Mutational analysis of a minibinder against a Poaceae methyltransferase domain

The starting design is a 63-residue minibinder that lays two helices against a methyltransferase type 11 domain-containing protein from the grass family, Poaceae. All structures and binding effects here are computed, not measured, and may be mistaken.

Target sequence: MRLLGESSRALCVAAGAGLAVDALHAAGVRDVTGVDLVDFPPLVRRADAHNLPFFDGAFDVALCDDPGAVTGALFPSRFAAELERTVRRGGAIVIAVERRFGFSTVAGLFRKSRVVEVRNATLDGSIVNIVILRSNNRTKTKPH

Starting binder sequence: MNKEEIAKRVIKKYKSLKKFLKIVFEFNNSDNNDDSLVKKLMKKVEKKVVKKYVKRYLKYLKK

This is the structural model for those sequences.
Amino acid sequence: MRLLGESSRALCVAAGAGLAVDALHAAGVRDVTGVDLVDFPPLVRRADAHNLPFFDGAFDVALCDDPGAVTGALFPSRFAAELERTVRRGGAIVIAVERRFGFSTVAGLFRKSRVVEVRNATLDGSIVNIVILRSNNRTKTKPH
Amino acid sequence: MNKEEIAKRVIKKYKSLKKFLKIVFEFNNSDNNDDSLVKKLMKKVEKKVVKKYVKRYLKYLKK
């Protein structure tokens, strides 16, 4: 099952100065959008991940390699919900989480997704879990 | 704040990002692949990219 390919519409959240955007472009992914609380044109536009300026299902995949982005957000559940909203059903969300937080707690914020892979890694001196989530077709929106 | 410290941080951040993206692309590789994405990611760390991001970061700090 393919998460990310050359024609994928990718979103990089907490993209900083745009290294992730450039790296994806160099790898051959053409359609990459980067957002951060601080503007870094032309690769990264300012946006608040609690209220992303994108339509529902605008992206095939969302990536967040900053392990402090979700856990350090003012409203982590809202942050997670916006990633889910902007990624299409059947799409993917990939986040880094500091291992000390326990990936299950952070993954649980993604109420309409399921974890499909967890990998251990050291990123910039931090011990993290890299969590791959997929939108779950079998998850129903609760009526009322 | 000096250029050399910023360059070291950019290089370190780039290495971490490559690890992150490698895991994403390797998950894709469970499909029967001739997937050049991983190969391109692993090959392309150029000094001009590092210089670009040192400049971007220095420009930001001048605000």

On the binder's first helix, Phe20 sits in a largely hydrophobic pocket that includes target Leu63, Val94, Ala96 and Ile130, while Phe27 and Asn28 meet the target's N-terminal segment. The second helix runs past target Ala27, Asp22 and Phe40. Each step mutates the reference, meaning the best design so far. Residues belong to the binder unless labeled as the target's.

Step 1 changes Lys13 to Tyr and Arg56 to Gln, with little predicted effect. Tyr13 still touches target Leu19 but cannot keep lysine's salt bridge to target Asp65. Gln56 gives up arginine's hydrogen bonds to the backbone of target Ala17, Phe40 and Pro41. A new salt bridge from Glu26 to target Arg119 may compensate. The reference stays.

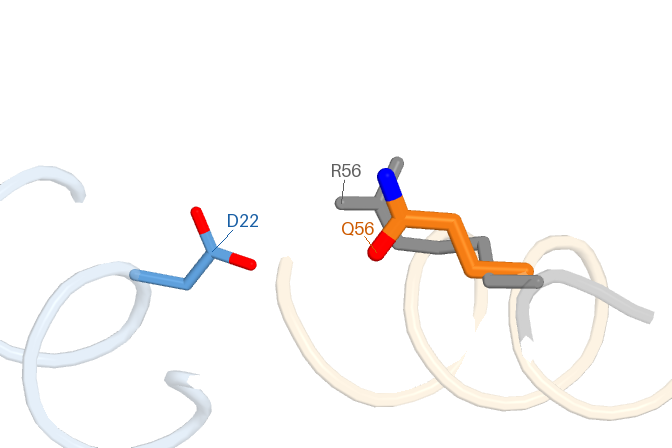
Arg56 to Gln near target Asp22, with the old binder overlaid on the new pose; close-ups show old side chains in gray, new ones in orange and target residues in blue. Here and below, any dashes link polar atoms that lie close in one sampled model; the text follows the consensus of the predictions, so the two can differ.

In step 2, Phe27 to Leu and Asn28 to Gln leave predicted binding about level and are not retained. Leu27 keeps target Glu117 and Ile132, trading target Leu3 and Val116 for Arg119. Gln28 preserves the hydrogen bonds to the backbone of target Leu3 and Leu4, as suits another amide.

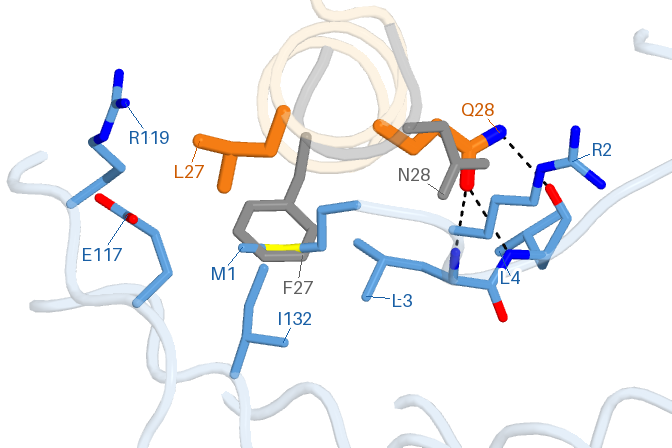
Phe27 to Leu and Asn28 to Gln with target Leu3, Leu4, Glu117, Arg119 and Ile132.

Step 3 pairs Phe20 to Met with Tyr60 to Gln. The calculation is indifferent, so the reference stands. Methionine reaches the same pocket residues as phenylalanine, suggesting that a large, flexible hydrophobe can replace the ring. Gln60 only grazes target Phe40, against which the tyrosine rested.

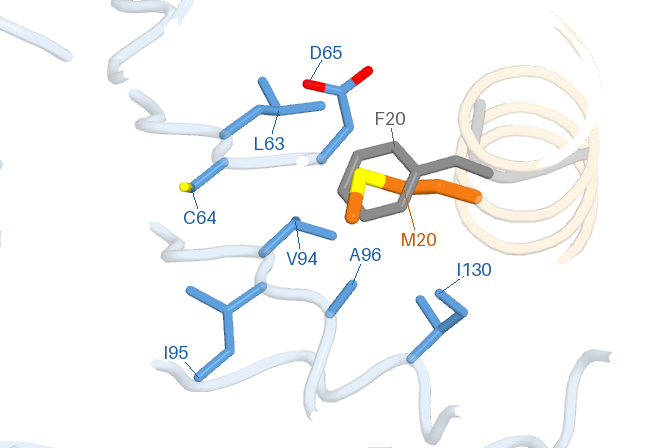
Phe20 to Met among target Leu63, Val94, Ala96 and Ile130.

Step 4 combines Phe20 to His, Phe25 to Tyr, Leu37 to Gln and Tyr60 to Phe. The set is predicted to destabilize the complex severely and is dropped. No reliable pose emerges, so new contacts cannot be read. The first three mutations add polarity at hydrophobic contacts, a plausible cause, but none can be singled out.

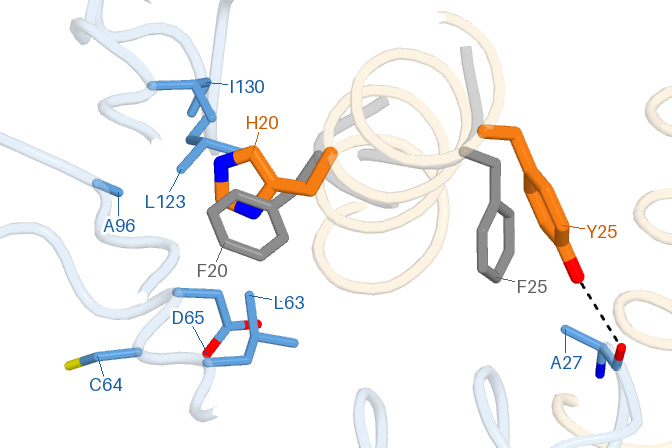
Phe20 to His and Phe25 to Tyr with target Ala27, Leu63, Ala96 and Ile130.

Ser16 to Tyr and Phe27 to Tyr, in step 5, are neutral in the calculation and go no further. Tyr16 exchanges serine's hydrogen bond to the backbone of target Asp124 for one to that of target Asp65, where Lys13 loses its salt bridge. Tyr27 keeps phenylalanine's partners, so its hydroxyl seems to add little.

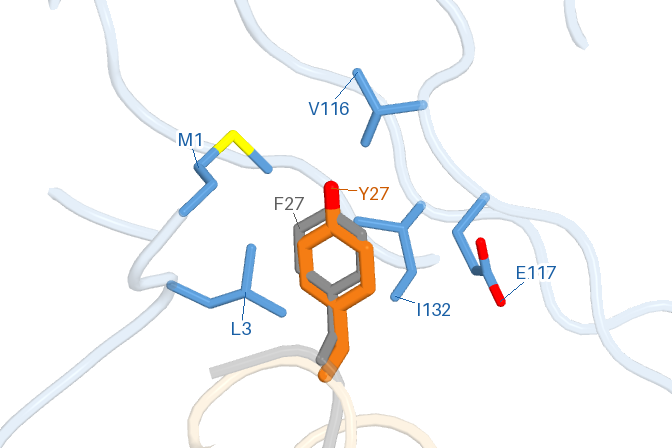
Phe27 to Tyr beside target Leu3, Val116, Glu117 and Ile132.

Step 6 takes Leu21 to Asn and Tyr60 to Arg, and predicted binding hardly moves. Asn21 loses leucine's packing against target Leu24. Arg60 stays against target Phe40 and adds a hydrogen bond to the backbone of target Asp39, perhaps balancing that loss. The reference is unchanged.

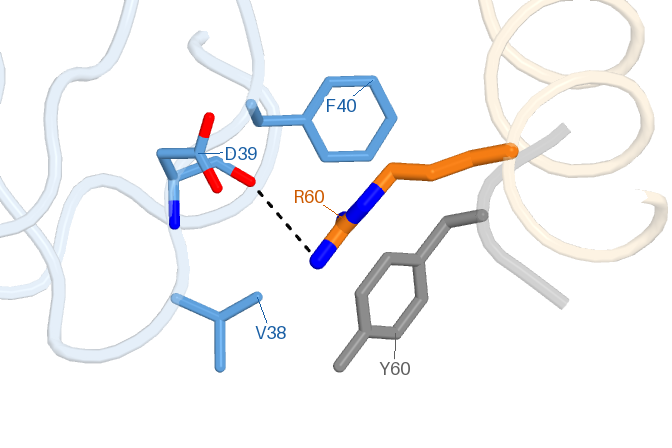
Tyr60 to Arg beside target Val38, Asp39 and Phe40.

In step 7, Lys52 to Val and Arg56 to Tyr are predicted to boost binding, and this design becomes the reference. The salt bridge from Lys52 to target Asp22 and the hydrogen bonds of Arg56 disappear, and neither replacement makes a lasting contact. Instead, Leu41, Val45 and Lys48 settle against target Ala27, Ala23 and Ala26, respectively. The gain may come from reseating the second helix on this small, nonpolar surface.

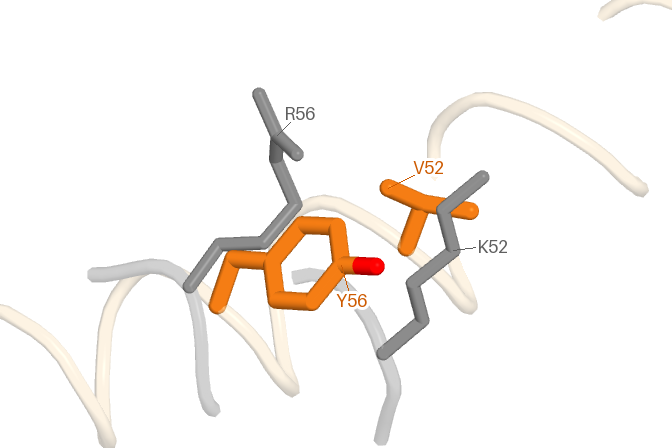
Arg56 to Tyr and Lys52 to Val, with the old binder overlaid on the new pose and no target residue close enough to draw.

Step 8 changes Asn29 to Ser and Asp31 to Arg. The predicted effect is negative, and the pair is discarded. Position 29 has no persistent contact before or after, and Arg31 loses only a marginal touch on target Met1. The contacts do not explain the decline.

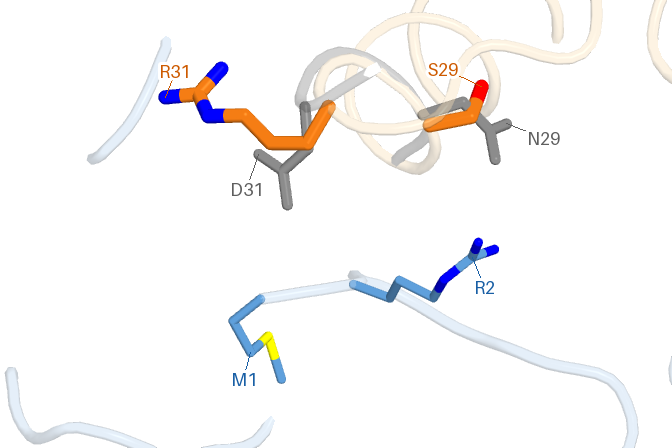
Asp31 to Arg and Asn29 to Ser near target Met1 and Arg2.

Step 9 introduces Lys12 to Asn, Phe20 to Thr, Asn29 to Gln and Tyr53 to Lys, a combination strongly disfavored by the calculation and not kept. Thr20 reaches only target Ile130, leaving most of the pocket unfilled, and Asn12 loses the salt bridge to target Asp124. Positions 29 and 53 lack stable contacts either way. The vacated pocket is the likeliest cause, though it is not isolated.

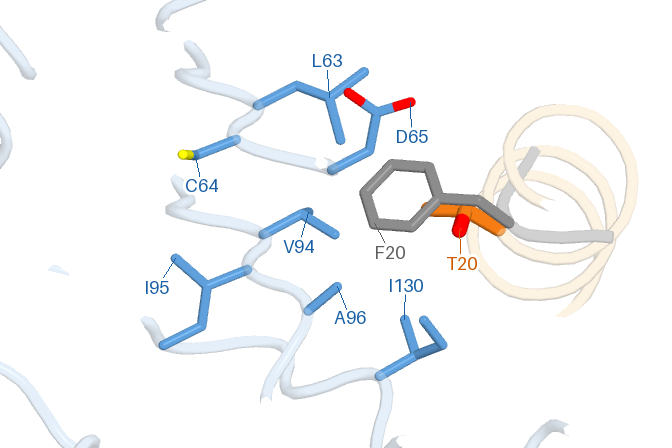
Phe20 to Thr among target Leu63, Val94, Ala96 and Ile130.

Ser30 to Gly and Tyr56 to His, in step 10, are predicted to diminish binding, so the reference holds. Neither position engages the target steadily before or after. Lys48 comes away from target Ala26, but the contacts otherwise offer little explanation.

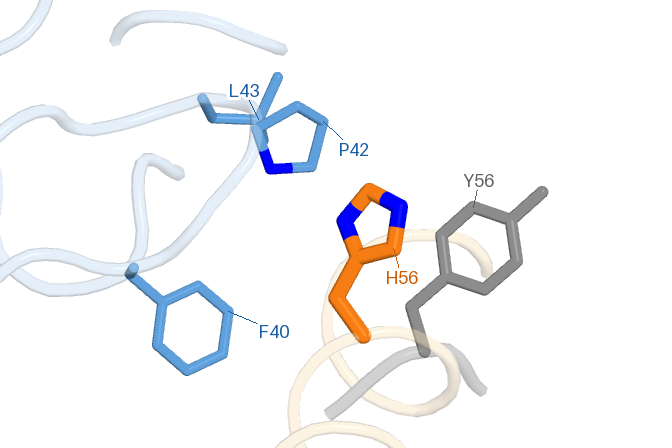
Tyr56 to His near target Phe40, Pro42 and Leu43, with the old binder overlaid on the new pose.

Step 11 combines Tyr53 to Ser with Tyr56 to His. The pair is predicted to stabilize the complex and is carried forward. Where neither tyrosine held a contact, both new residues hydrogen-bond to target Asp22, and His56 also packs against target Leu43. Lys12 loses its salt bridge to target Asp124. Since His56 made no such contacts in step 10, the smaller neighbor at 53 may let it approach.

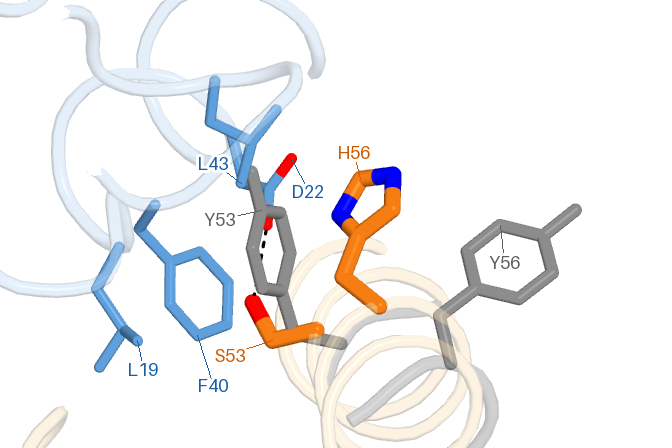
Tyr56 to His and Tyr53 to Ser with target Leu19, Asp22, Phe40 and Leu43, the old binder overlaid on the new pose.

In step 12, Ser16 to Lys and Ser30 to Gly are favored by the calculation and enter the reference. Lys16 replaces serine's hydrogen bond to the backbone of target Asp124 with a salt bridge, restoring a positive partner for that carboxylate. Gly30, in the loop, remains away from the target. The charge pair is the more evident explanation, although the mutations are not separated.

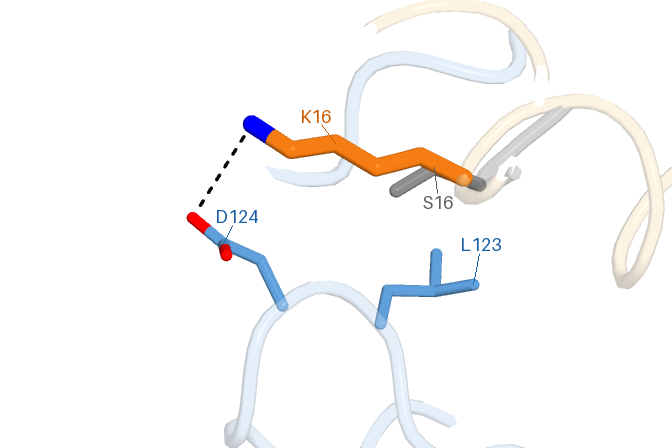
Ser16 to Lys beside target Leu123 and Asp124.

Step 13 changes Phe27 to Val, Asn28 to Leu, Asp31 to Arg and Val45 to Ile. The predicted effect is positive, giving a new reference. Leu28 packs against target Leu3, Val61 and Ala92, a hydrophobic patch the asparagine did not fill, while its main chain hydrogen-bonds to that of target Leu3. The smaller Val27 releases target Met1 and Leu3 but keeps Glu117 and Ile132. Ile45 retains target Ala23 and Ala27, Arg31 makes no lasting contact, and Ser53 loses its hydrogen bond. The packing of Leu28 may drive the gain, but the credit belongs to the set.

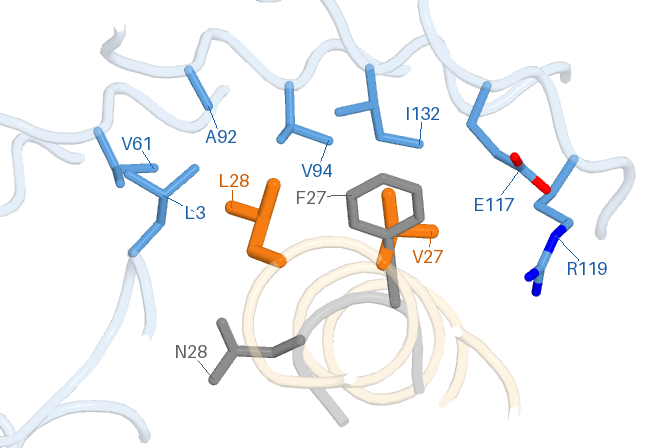
Asn28 to Leu and Phe27 to Val with target Leu3, Val61, Ala92, Glu117 and Ile132.

Ile45 to Tyr and Tyr60 to Leu, in step 14, are predicted to diminish binding sharply and are rejected. Tyr45 leaves target Ala23 and Ala27 for Ala26, and Lys48 and Val49 lose contacts nearby. Leu60 gives up target Phe40 and Pro41. Because position 60 tolerated earlier changes, a ring too bulky for the alanine surface is the more likely cause.

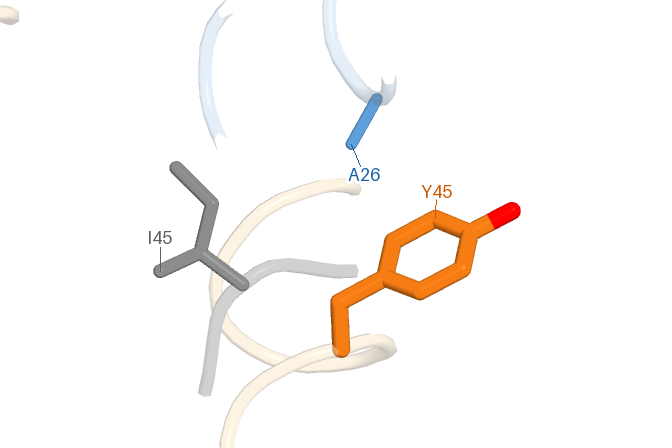
Ile45 to Tyr near target Ala26, with the old binder overlaid on the new pose.

Step 15 changes Glu4 to Ala and Glu46 to Arg. The calculation strongly disfavors the pair, and the reference remains. Neither position contacts the target steadily in either design, yet Phe20 loses target Leu63 and His56 loses its hydrogen bond to target Asp22. Removing two negative charges from a lysine-rich binder might disturb its fold, but the contacts do not establish this.

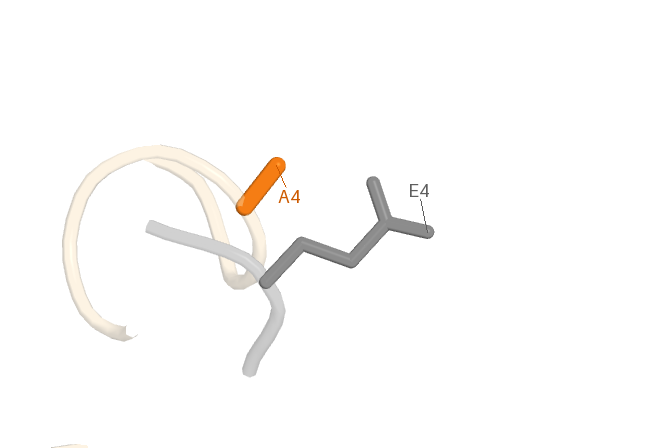
Glu4 to Ala, with no target residue close enough to draw.

In step 16, Val24 to Ala and Leu37 to Glu make no clear difference to predicted binding and are not adopted. Ala24 keeps target Val94 but no longer reaches target Leu63. Glu37 converts leucine's packing against target Arg2 into a salt bridge, which may offset the loss.

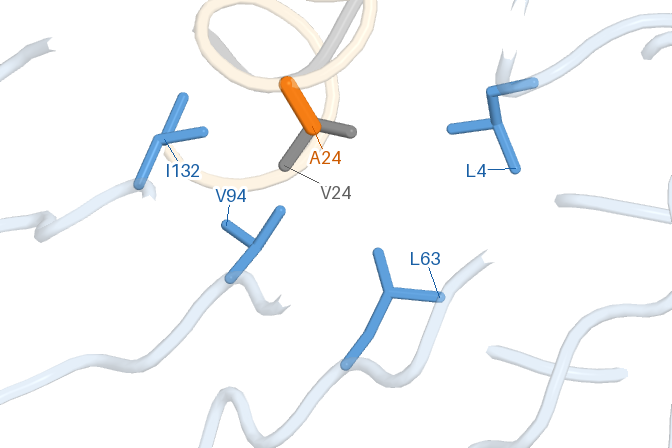
Val24 to Ala among target Leu4, Leu63, Val94 and Ile132.

The best design overall is that of step 13, with a confidently modeled interface and predicted binding far better than at the start. It carries Lys16, Val27, Leu28, Gly30, Arg31, Ile45, Val52, Ser53 and His56.

Final binder sequence: MNKEEIAKRVIKKYKKLKKFLKIVFEVLNGRNNDDSLVKKLMKKIEKKVVKVSVKHYLKYLKK

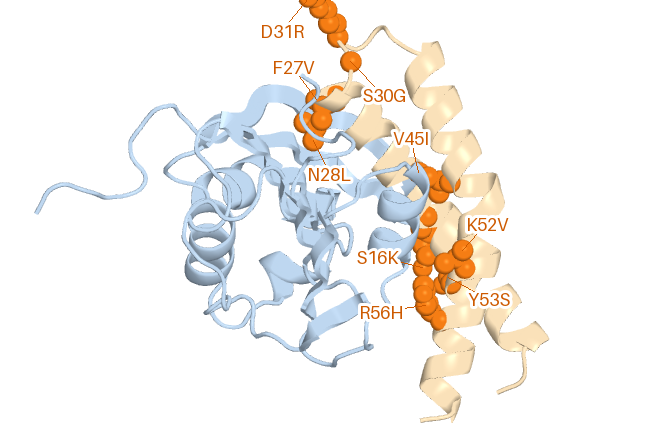
The final complex, with the target in pale blue, the binder in pale orange and side chains that differ from the start as orange spheres.

For this target, the predictions favor a hydrophobic face on the first helix: phenylalanine or methionine at 20 in the pocket around target Leu63, Val94 and Ile130, with Ile23, Val24 and Phe25 alongside and leucine at 28 against target Val61 and Ala92. Position 27 needs no ring. Around this core, the favored design pairs Lys16 with target Asp124 and Glu26 with target Arg119. On the second helix, the predictions favor valine or isoleucine at 45 against the target's alanines, and histidine at 56 toward target Asp22 when serine occupies 53. Judging from combined mutations, they argue against small or polar residues at 20, a bulky ring at 45, and replacing Glu4 and Glu46 together, even though neither holds a contact with the target.